The target is large ribosomal subunit protein bL17.

Target sequence: MRHRCKVPQLGLPADQRKALLRSLATQLILHGQITTTLAKAKAVRAEVDHIITLAKDGSLSARRQAMGYIYDKQLVHALFEGAQARYGNRNGGYTRVVRTLRRRGDNAPMAIIELM

Starting nanobody (VHH), numbered sequentially along the chain: QVQLQESGGGLVQPGGSLRLSCAASGFTFDDYSMYWVRQAPEKGLEWVSTIYRGGDWTYYKDSVKGRFTVSRDNAKNTLYLQMNSLKPEDAAQYYCARNFDAYGGLTYRGQGTQVTVSS

Folding the sequences together gives this model.
Amino acid sequence: MRHRCKVPQLGLPADQRKALLRSLATQLILHGQITTTLAKAKAVRAEVDHIITLAKDGSLSARRQAMGYIYDKQLVHALFEGAQARYGNRNGGYTRVVRTLRRRGDNAPMAIIELM
Amino acid sequence: QVQLQESGGGLVQPGGSLRLSCAASGFTFDDYSMYWVRQAPEKGLEWVSTIYRGGDWTYYKDSVKGRFTVSRDNAKNTLYLQMNSLKPEDAAQYYCARNFDAYGGLTYRGQGTQVTVSS
Repeated sequence: MRHRCKVPQLGLPADQRKALLRSLATQLILHGQITTTLAKAKAVRAEVDHIITLAKDGSLSARRQAMGYIYDKQLVHALFEGAQARYGNRNGGYTRVVRTLRRRGDNAPMAIIELM
Repeated sequence: QVQLQESGGGLVQPGGSLRLSCAASGFTFDDYSMYWVRQAPEKGLEWVSTIYRGGDWTYYKDSVKGRFTVSRDNAKNTLYLQMNSLKPEDAAQYYCARNFDAYGGLTYRGQGTQVTVSS
């Protein structure tokens, strides 16, 4: 196989990976911008784009899906109330990953992931 | 190089108010979300408040909601924290920070400013 980039598995059992991604998504929405490893940023990007798509939809079904994923329920309410104002004129691409310097110690590739 | 300088701390009585400032330099301030964190003696860092880079979204730790207001002036590269109705448990060293690590670490923070609430 020659190098097609895929969403990283992060070397974790499925339960732990899901918990990690939910935590990362919650932190990204809470803070708007977080620093993490490149692998984790890539893995959570699709999840957060999906949550913002749900927030733009705004239906009860969309809200239930977001509430089932994001740990902070008040954060979901705030996101849903603000999503049309912030993202109504944008079709996808609600997150951006920017590579940064590698972390000292283990030389891990690092990135900032941010909401647009 | 990134520099953050907090100011405005001091001694206040319970119920009093303080306004903290954080002067930022060495980076494009309005490209970054900014944070207030605090540390009481022999305790870890505690997140207090976040403001998005455009200033349009703010979030607060539950214990300070309604009492604290975070704001920013991107033209002056300055972050603010208005603290009202201060309680003894708010006494801490307060830091502004850039680049919240997803696991609770901070990449850049200032030297901090001390808030003391006397009983």

All structures and binding outcomes here are computational predictions, and none has been measured.

Trial 1. Binder Arg53, in CDR2, forms a salt bridge with target Glu114 and a hydrogen bond to the backbone of target Leu115. What does Arg53→Val do?

Result: The variant is predicted to bind far more weakly and has no reliable pose. Valine probably lacks both the reach and the charge to engage Glu114.

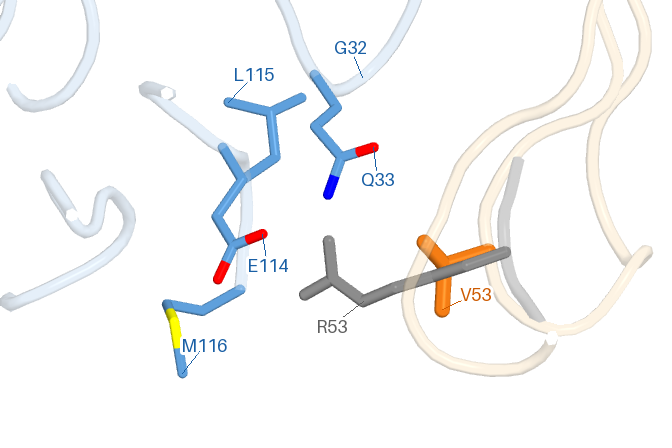
Arg53→Val overlaid on the earlier pose, with the old side chain gray, the new one orange and target residues, including Glu114 and Leu115, blue. Throughout, dashed lines are the polar contacts of just the one model drawn; the description keeps to bonds found in a majority of the models.

Trial 2. Thr50, in CDR2, lies against target His31 and hydrogen-bonds to it. How does Thr50→Leu fare?

Result: The modelled interface deteriorates sharply, leaving the binder's placement uncertain. Leucine removes the hydroxyl and may crowd the histidine.

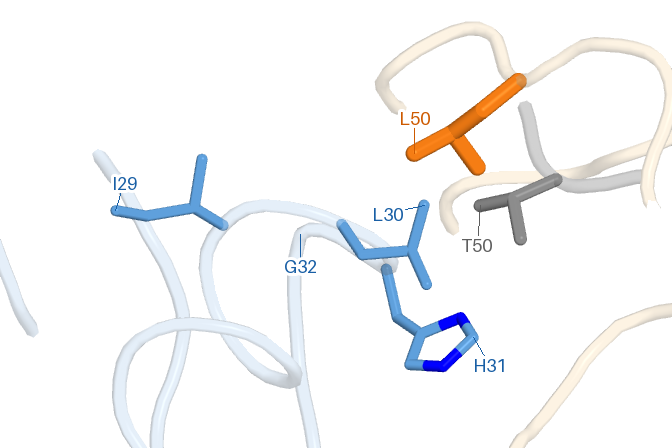
Thr50→Leu beside target Leu30 and His31.

Trial 3. Tyr52, in CDR2, contacts target His31, Gly32, Arg86 and Leu115, and hydrogen-bonds to the backbone of target Ile29. What follows from Tyr52→Val?

Result: Predicted binding is much weaker, and no convincing complex emerges. A short, branched side chain presumably cannot span the surface the ring covers.

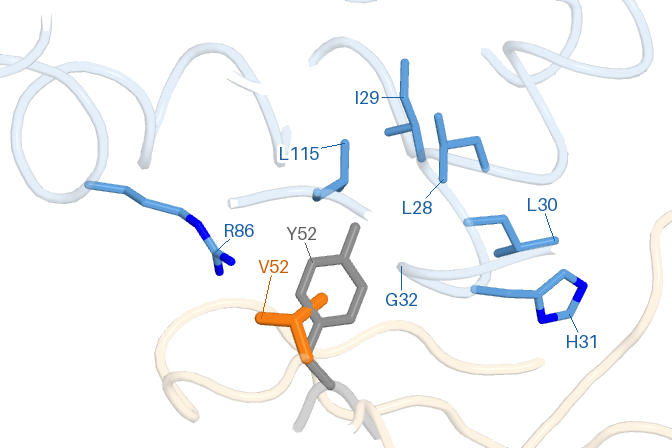
Tyr52→Val among target Ile29, His31, Arg86 and Leu115.

Trial 4. In CDR3, Phe100 rests on target His31 and pairs backbone to backbone with target Thr35, which binder Asp101 only grazes. What does Phe100→Ile/Asp101→Thr do?

Result: The pair is predicted to be very harmful, with no dependable pose. Losing the ring may matter, but the two effects cannot be separated.

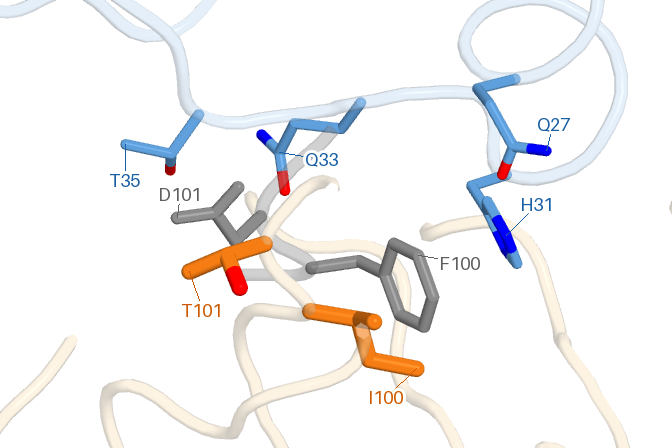
Phe100→Ile/Asp101→Thr overlaid on the earlier pose, near target His31 and Thr35.

Trial 5. Binder Arg53 pairs with target Glu114, while Leu106, in CDR3, has no consistent target contact. How does Arg53→Lys/Leu106→Phe compare with the starting baseline?

Result: This variant is predicted to bind more tightly and becomes the baseline. Lys53 keeps the salt bridge, and Phe106 brushes target His31. Neither mutation can take sole credit, though the contrast with valine suggests that position 53 needs a positive charge.

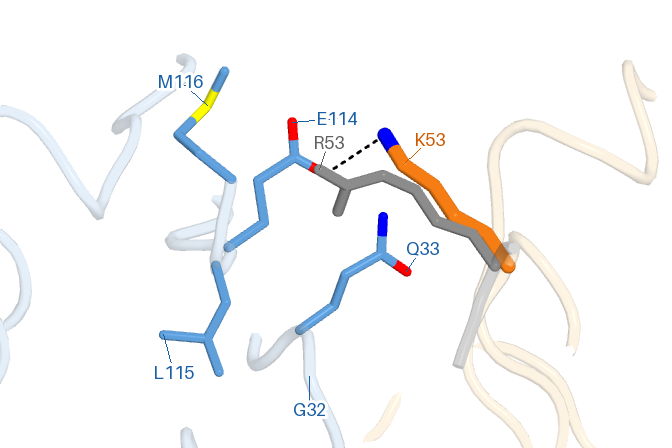
Arg53→Lys near target Glu114 and Leu115.

Trial 6. In the baseline, binder Asp101 sits against target Thr35. What happens with Asp101→Glu?

Result: The mutation is predicted to be harmless but no improvement, so Asp101 stays. Glu101 keeps that contact and forms a salt bridge with target Arg103, while binder Tyr103 gains a hydrogen bond to target Ser23. Why these additions bring no benefit is unclear.

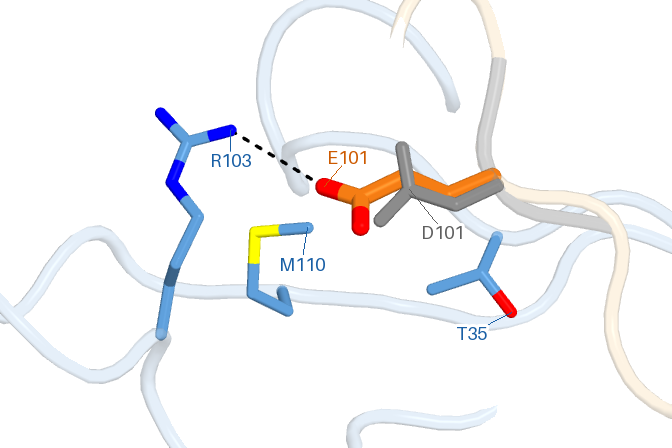
Asp101→Glu with target Thr35, Arg103 and Met110.

Trial 7. Binder Phe100 now touches target Gln27, His31 and Ile34, and both it and binder Ala102 make backbone hydrogen bonds with target Thr35. What does Phe100→Lys/Ala102→Thr do?

Result: The modelled interface deteriorates severely, and the binder cannot be placed with confidence. A charge replacing the packed ring is a plausible cause, although threonine may contribute.

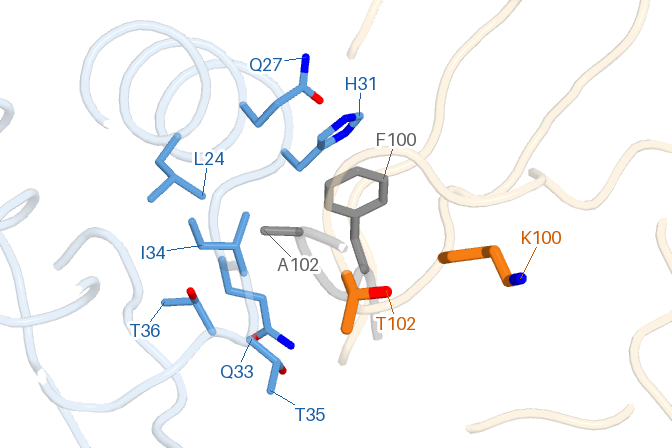
Phe100→Lys/Ala102→Thr near target Gln27, Ile34 and Thr35.

Trial 8. Binder Tyr52 spans target His31, Gly32, Arg86 and Leu115. What is the effect of Tyr52→Ser?

Result: Far weaker binding is predicted, without a trustworthy pose. A hydroxyl alone seems insufficient when there is no ring to position it and fill the space.

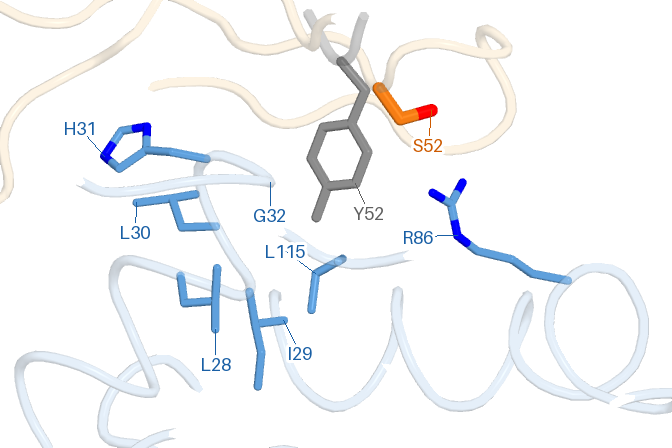
Tyr52→Ser among target Ile29, His31 and Arg86.

Trial 9. Binder Phe100 meets target Gln27, His31 and Ile34, and its backbone bonds to target Thr35. How does Phe100→Gly fare?

Result: It is predicted to be very harmful, and no clear binding arrangement appears. This single mutation points to phenylalanine itself, since glycine removes the packing and may loosen CDR3.

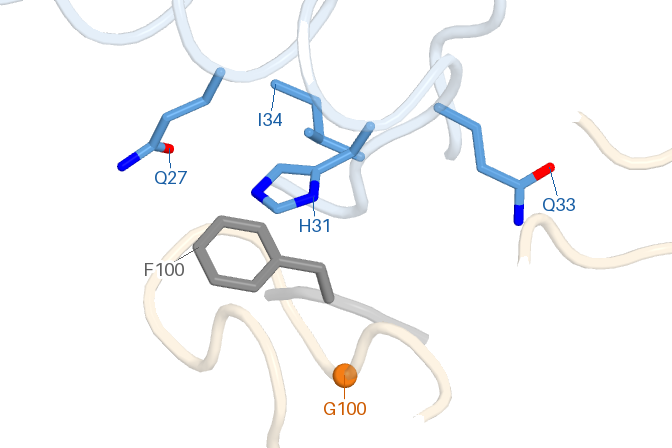
Phe100→Gly beside target Gln27, His31 and Ile34.

Trial 10. In CDR1, the Asp31 backbone hydrogen-bonds to target Gln33, which binder Tyr32 lightly touches. What comes of Asp31→His/Tyr32→Leu?

Result: The variant is predicted to bind much more weakly, with its pose unresolved. The old contacts do not explain so large a loss, though the loop may change shape.

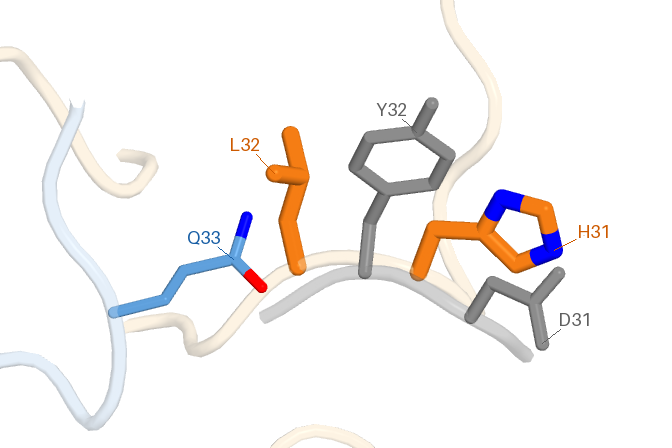
Binder Asp31→His/Tyr32→Leu next to target Gln33.

Trial 11. Ser33, in CDR1, hydrogen-bonds to the backbone of target His31 and, through its own backbone, to target Gln33. What does Ser33→His do?

Result: The modelled interface deteriorates greatly. His33 presses against target Gly32 and Gln33 and bonds to the Gly32 backbone. However, binder Asp31 and Tyr35 lose their hydrogen bonds to Gln33, and Tyr52 leaves target His31. The larger side chain appears to displace its neighbours.

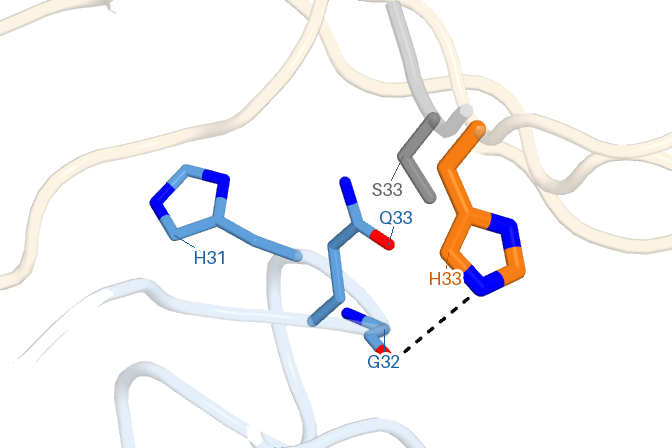
Ser33→His against target His31, Gly32 and Gln33.

Trial 12. With binder Ser33 bonded to target His31 and Gln33, how does Ser33→Thr compare?

Result: Predicted binding is far weaker, and no credible pose is found. Even an added methyl group, branching close to the backbone, may fit poorly here.

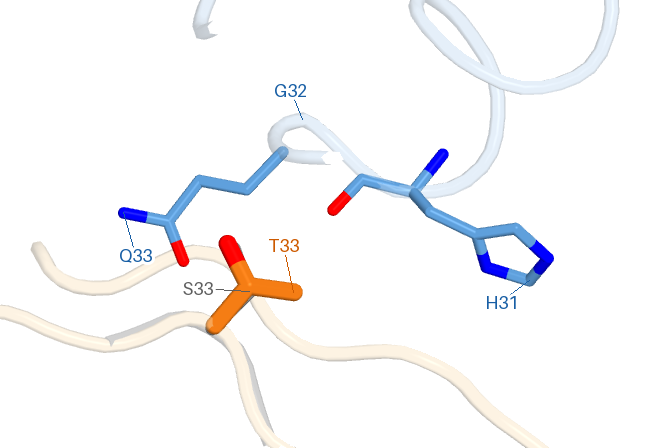
Ser33→Thr overlaid on the earlier pose, by target His31, Gly32 and Gln33.

Trial 13. Tyr103, in CDR3, lies against target Thr36 and Lys40 and hydrogen-bonds to the lysine. What follows from Tyr103→Glu?

Result: The modelled interface improves, and the mutation joins the baseline. Glu103 forms salt bridges with target Lys40 and Arg103, so a carboxylate probably suits this positive patch better than a neutral ring.

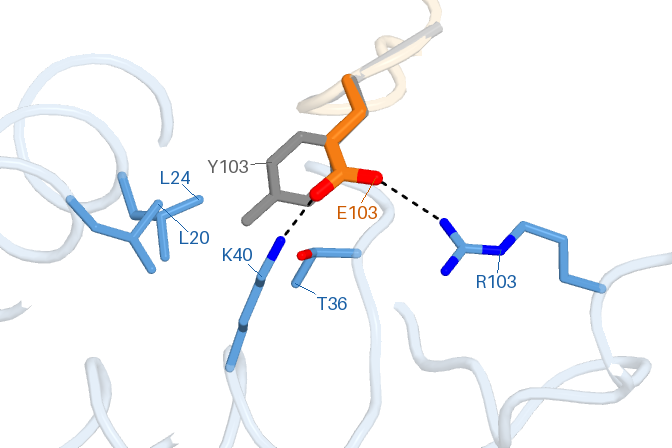
Binder Tyr103→Glu near target Thr36, Lys40 and Arg103.

Trial 14. Tyr59, in CDR2, rests on target Leu30 and Leu75. What is the effect of Tyr59→Ile?

Result: The variant is predicted to bind more weakly. Ile59 contacts target Ala78 instead. Some contacts form elsewhere, but binder Asp31, Ser33 and Tyr35 lose hydrogen bonds, suggesting that the binder shifts without the ring's support.

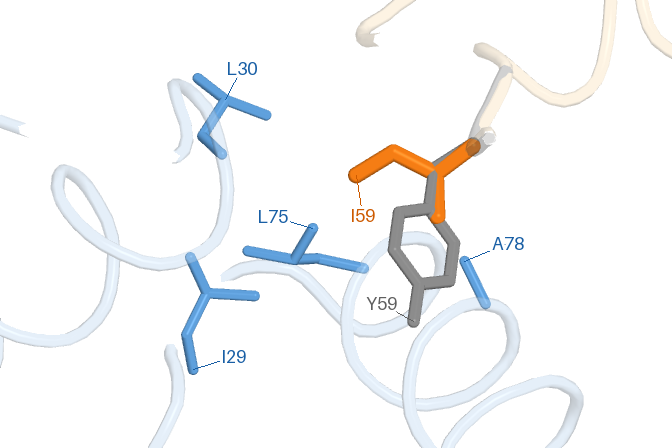
Tyr59→Ile near target Leu30, Leu75 and Ala78, with the old binder overlaid on the new pose.

Trial 15. Ser33 and Tyr35, in CDR1, both hydrogen-bond with target His31 and Gln33, and Tyr35 also leans on the histidine. What does Ser33→Asn/Tyr35→Asn do?

Result: Together they are predicted to be harmful. Asn33 keeps serine's bonds, while Asn35 bonds to His31 but loses tyrosine's packing and its bonds to the target backbone. That loss may be responsible, though neither mutation is tested alone.

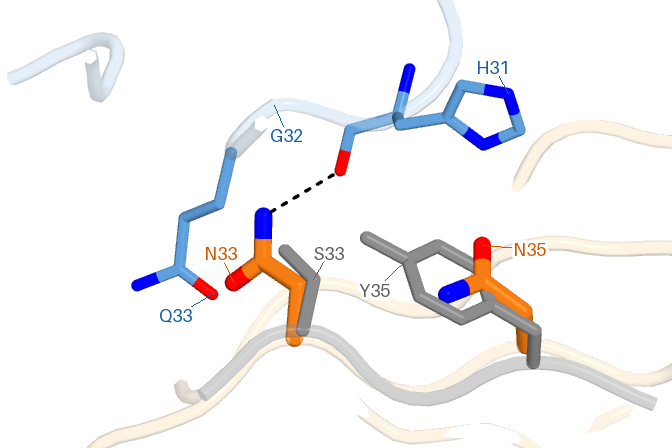
Ser33→Asn/Tyr35→Asn beside target His31 and Gln33.

Trial 16. Binder Tyr52 bonds to the backbone of target Ile29 while covering target His31, Gly32, Arg86 and Leu115. How does Tyr52→Leu fare?

Result: Much weaker binding is predicted. Leu52 only skims His31, Gly32 and Arg86, and binder Asp31, Ser33 and Thr50 lose hydrogen bonds. Like valine and serine, leucine apparently cannot replace tyrosine's combination of flat ring and distant hydroxyl.

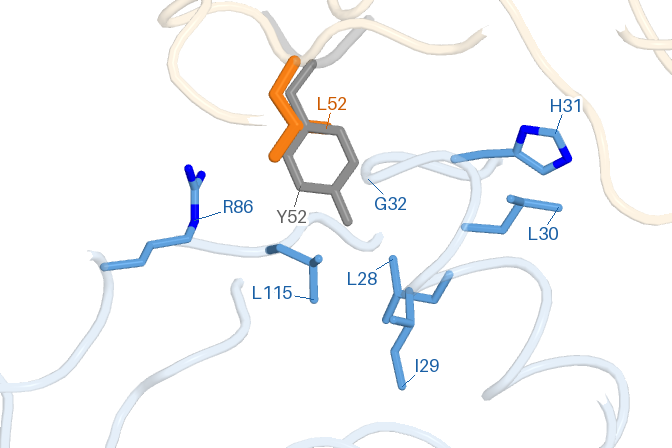
Tyr52→Leu among target His31, Gly32 and Arg86.

Trial 17. Gly105, in CDR3, makes no lasting contact with the target. What happens with Gly105→Glu?

Result: The mutation is predicted to be helpful and enters the baseline. Glu105 has no regular partner either. Binder Tyr59 gains contact with target Asp72 and a hydrogen bond to the Leu75 backbone, and binder Asn99 bonds to target Thr35. Meanwhile, binder Tyr35 loses its bonds to the target backbone, and Trp57 leaves target Gly82. The benefit may be indirect, through loop shape or overall charge.

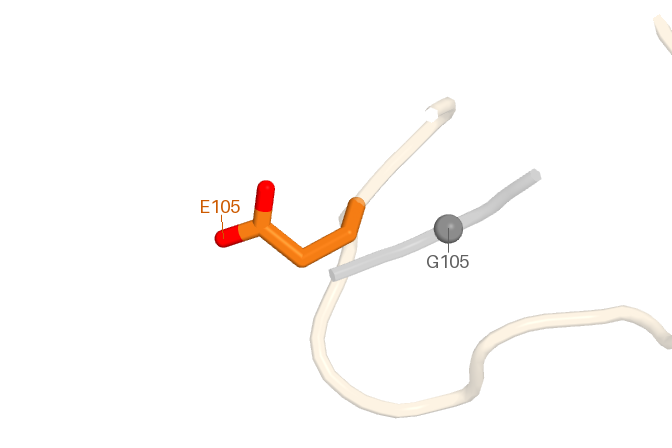
Gly105→Glu with the old binder overlaid on the new pose and no target residue near enough to draw.

Trial 18. Asp56, in CDR2, forms a salt bridge with target Arg86, and Ala102, in CDR3, pairs with the backbone of target Thr35. What does Asp56→Glu/Ala102→Phe do?

Result: Predicted binding is essentially unchanged, so the baseline stands. Both interactions persist, and Phe102 adds contacts with target Leu20, Ser23, Leu24 and Gln27. There seems to be room for a ring, but the contacts do not explain why the pair gains nothing.

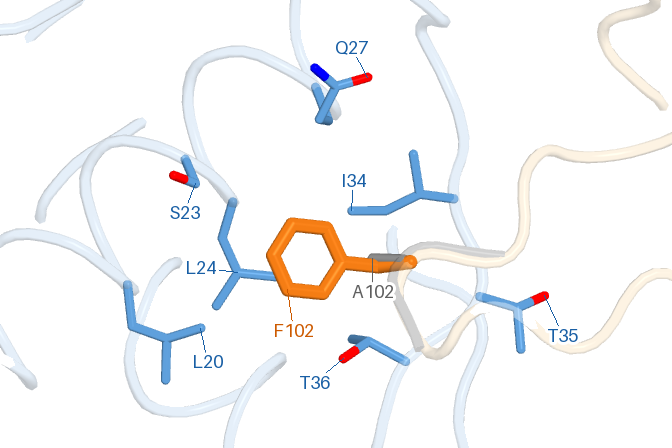
Ala102→Phe beside target Leu20, Ser23, Leu24 and Gln27.

The best design overall carries Arg53→Lys/Tyr103→Glu/Gly105→Glu/Leu106→Phe. It has a confidently modelled interface and is predicted to bind far more tightly than the starting nanobody.

Final sequence: QVQLQESGGGLVQPGGSLRLSCAASGFTFDDYSMYWVRQAPEKGLEWVSTIYKGGDWTYYKDSVKGRFTVSRDNAKNTLYLQMNSLKPEDAAQYYCARNFDAEGEFTYRGQGTQVTVSS

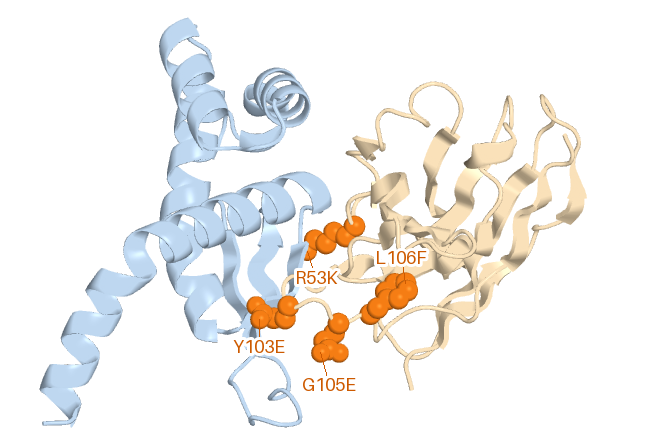
The final complex, with the target pale blue, the binder pale orange and side chains that differ from the start as orange spheres.

Against this target, the predictions favor a binder that closely surrounds the stretch from Ile29 to Thr35, especially target His31. On the binder, that means aromatic Tyr52, Tyr59 and Phe100, probably Tyr35 too, and small hydroxyl side chains at Ser33 and Thr50. The backbone at binder positions 100 and 102 pairs with the target strand at Thr35.

Around this core, they favor complementary charges: a positive residue at binder position 53 for target Glu114, and glutamate at 103 for target Lys40 and Arg103. Either acidic residue at 56 reaches target Arg86, and glutamate at 105 appears to help indirectly.

The predictions disfavor replacing the core rings with nonaromatic residues, adding bulk at binder positions 33 or 50, removing the charge at 53, and the paired change tried at binder Asp31 and Tyr32. Extra contacts alone, as at positions 101 and 102, do not ensure tighter predicted binding.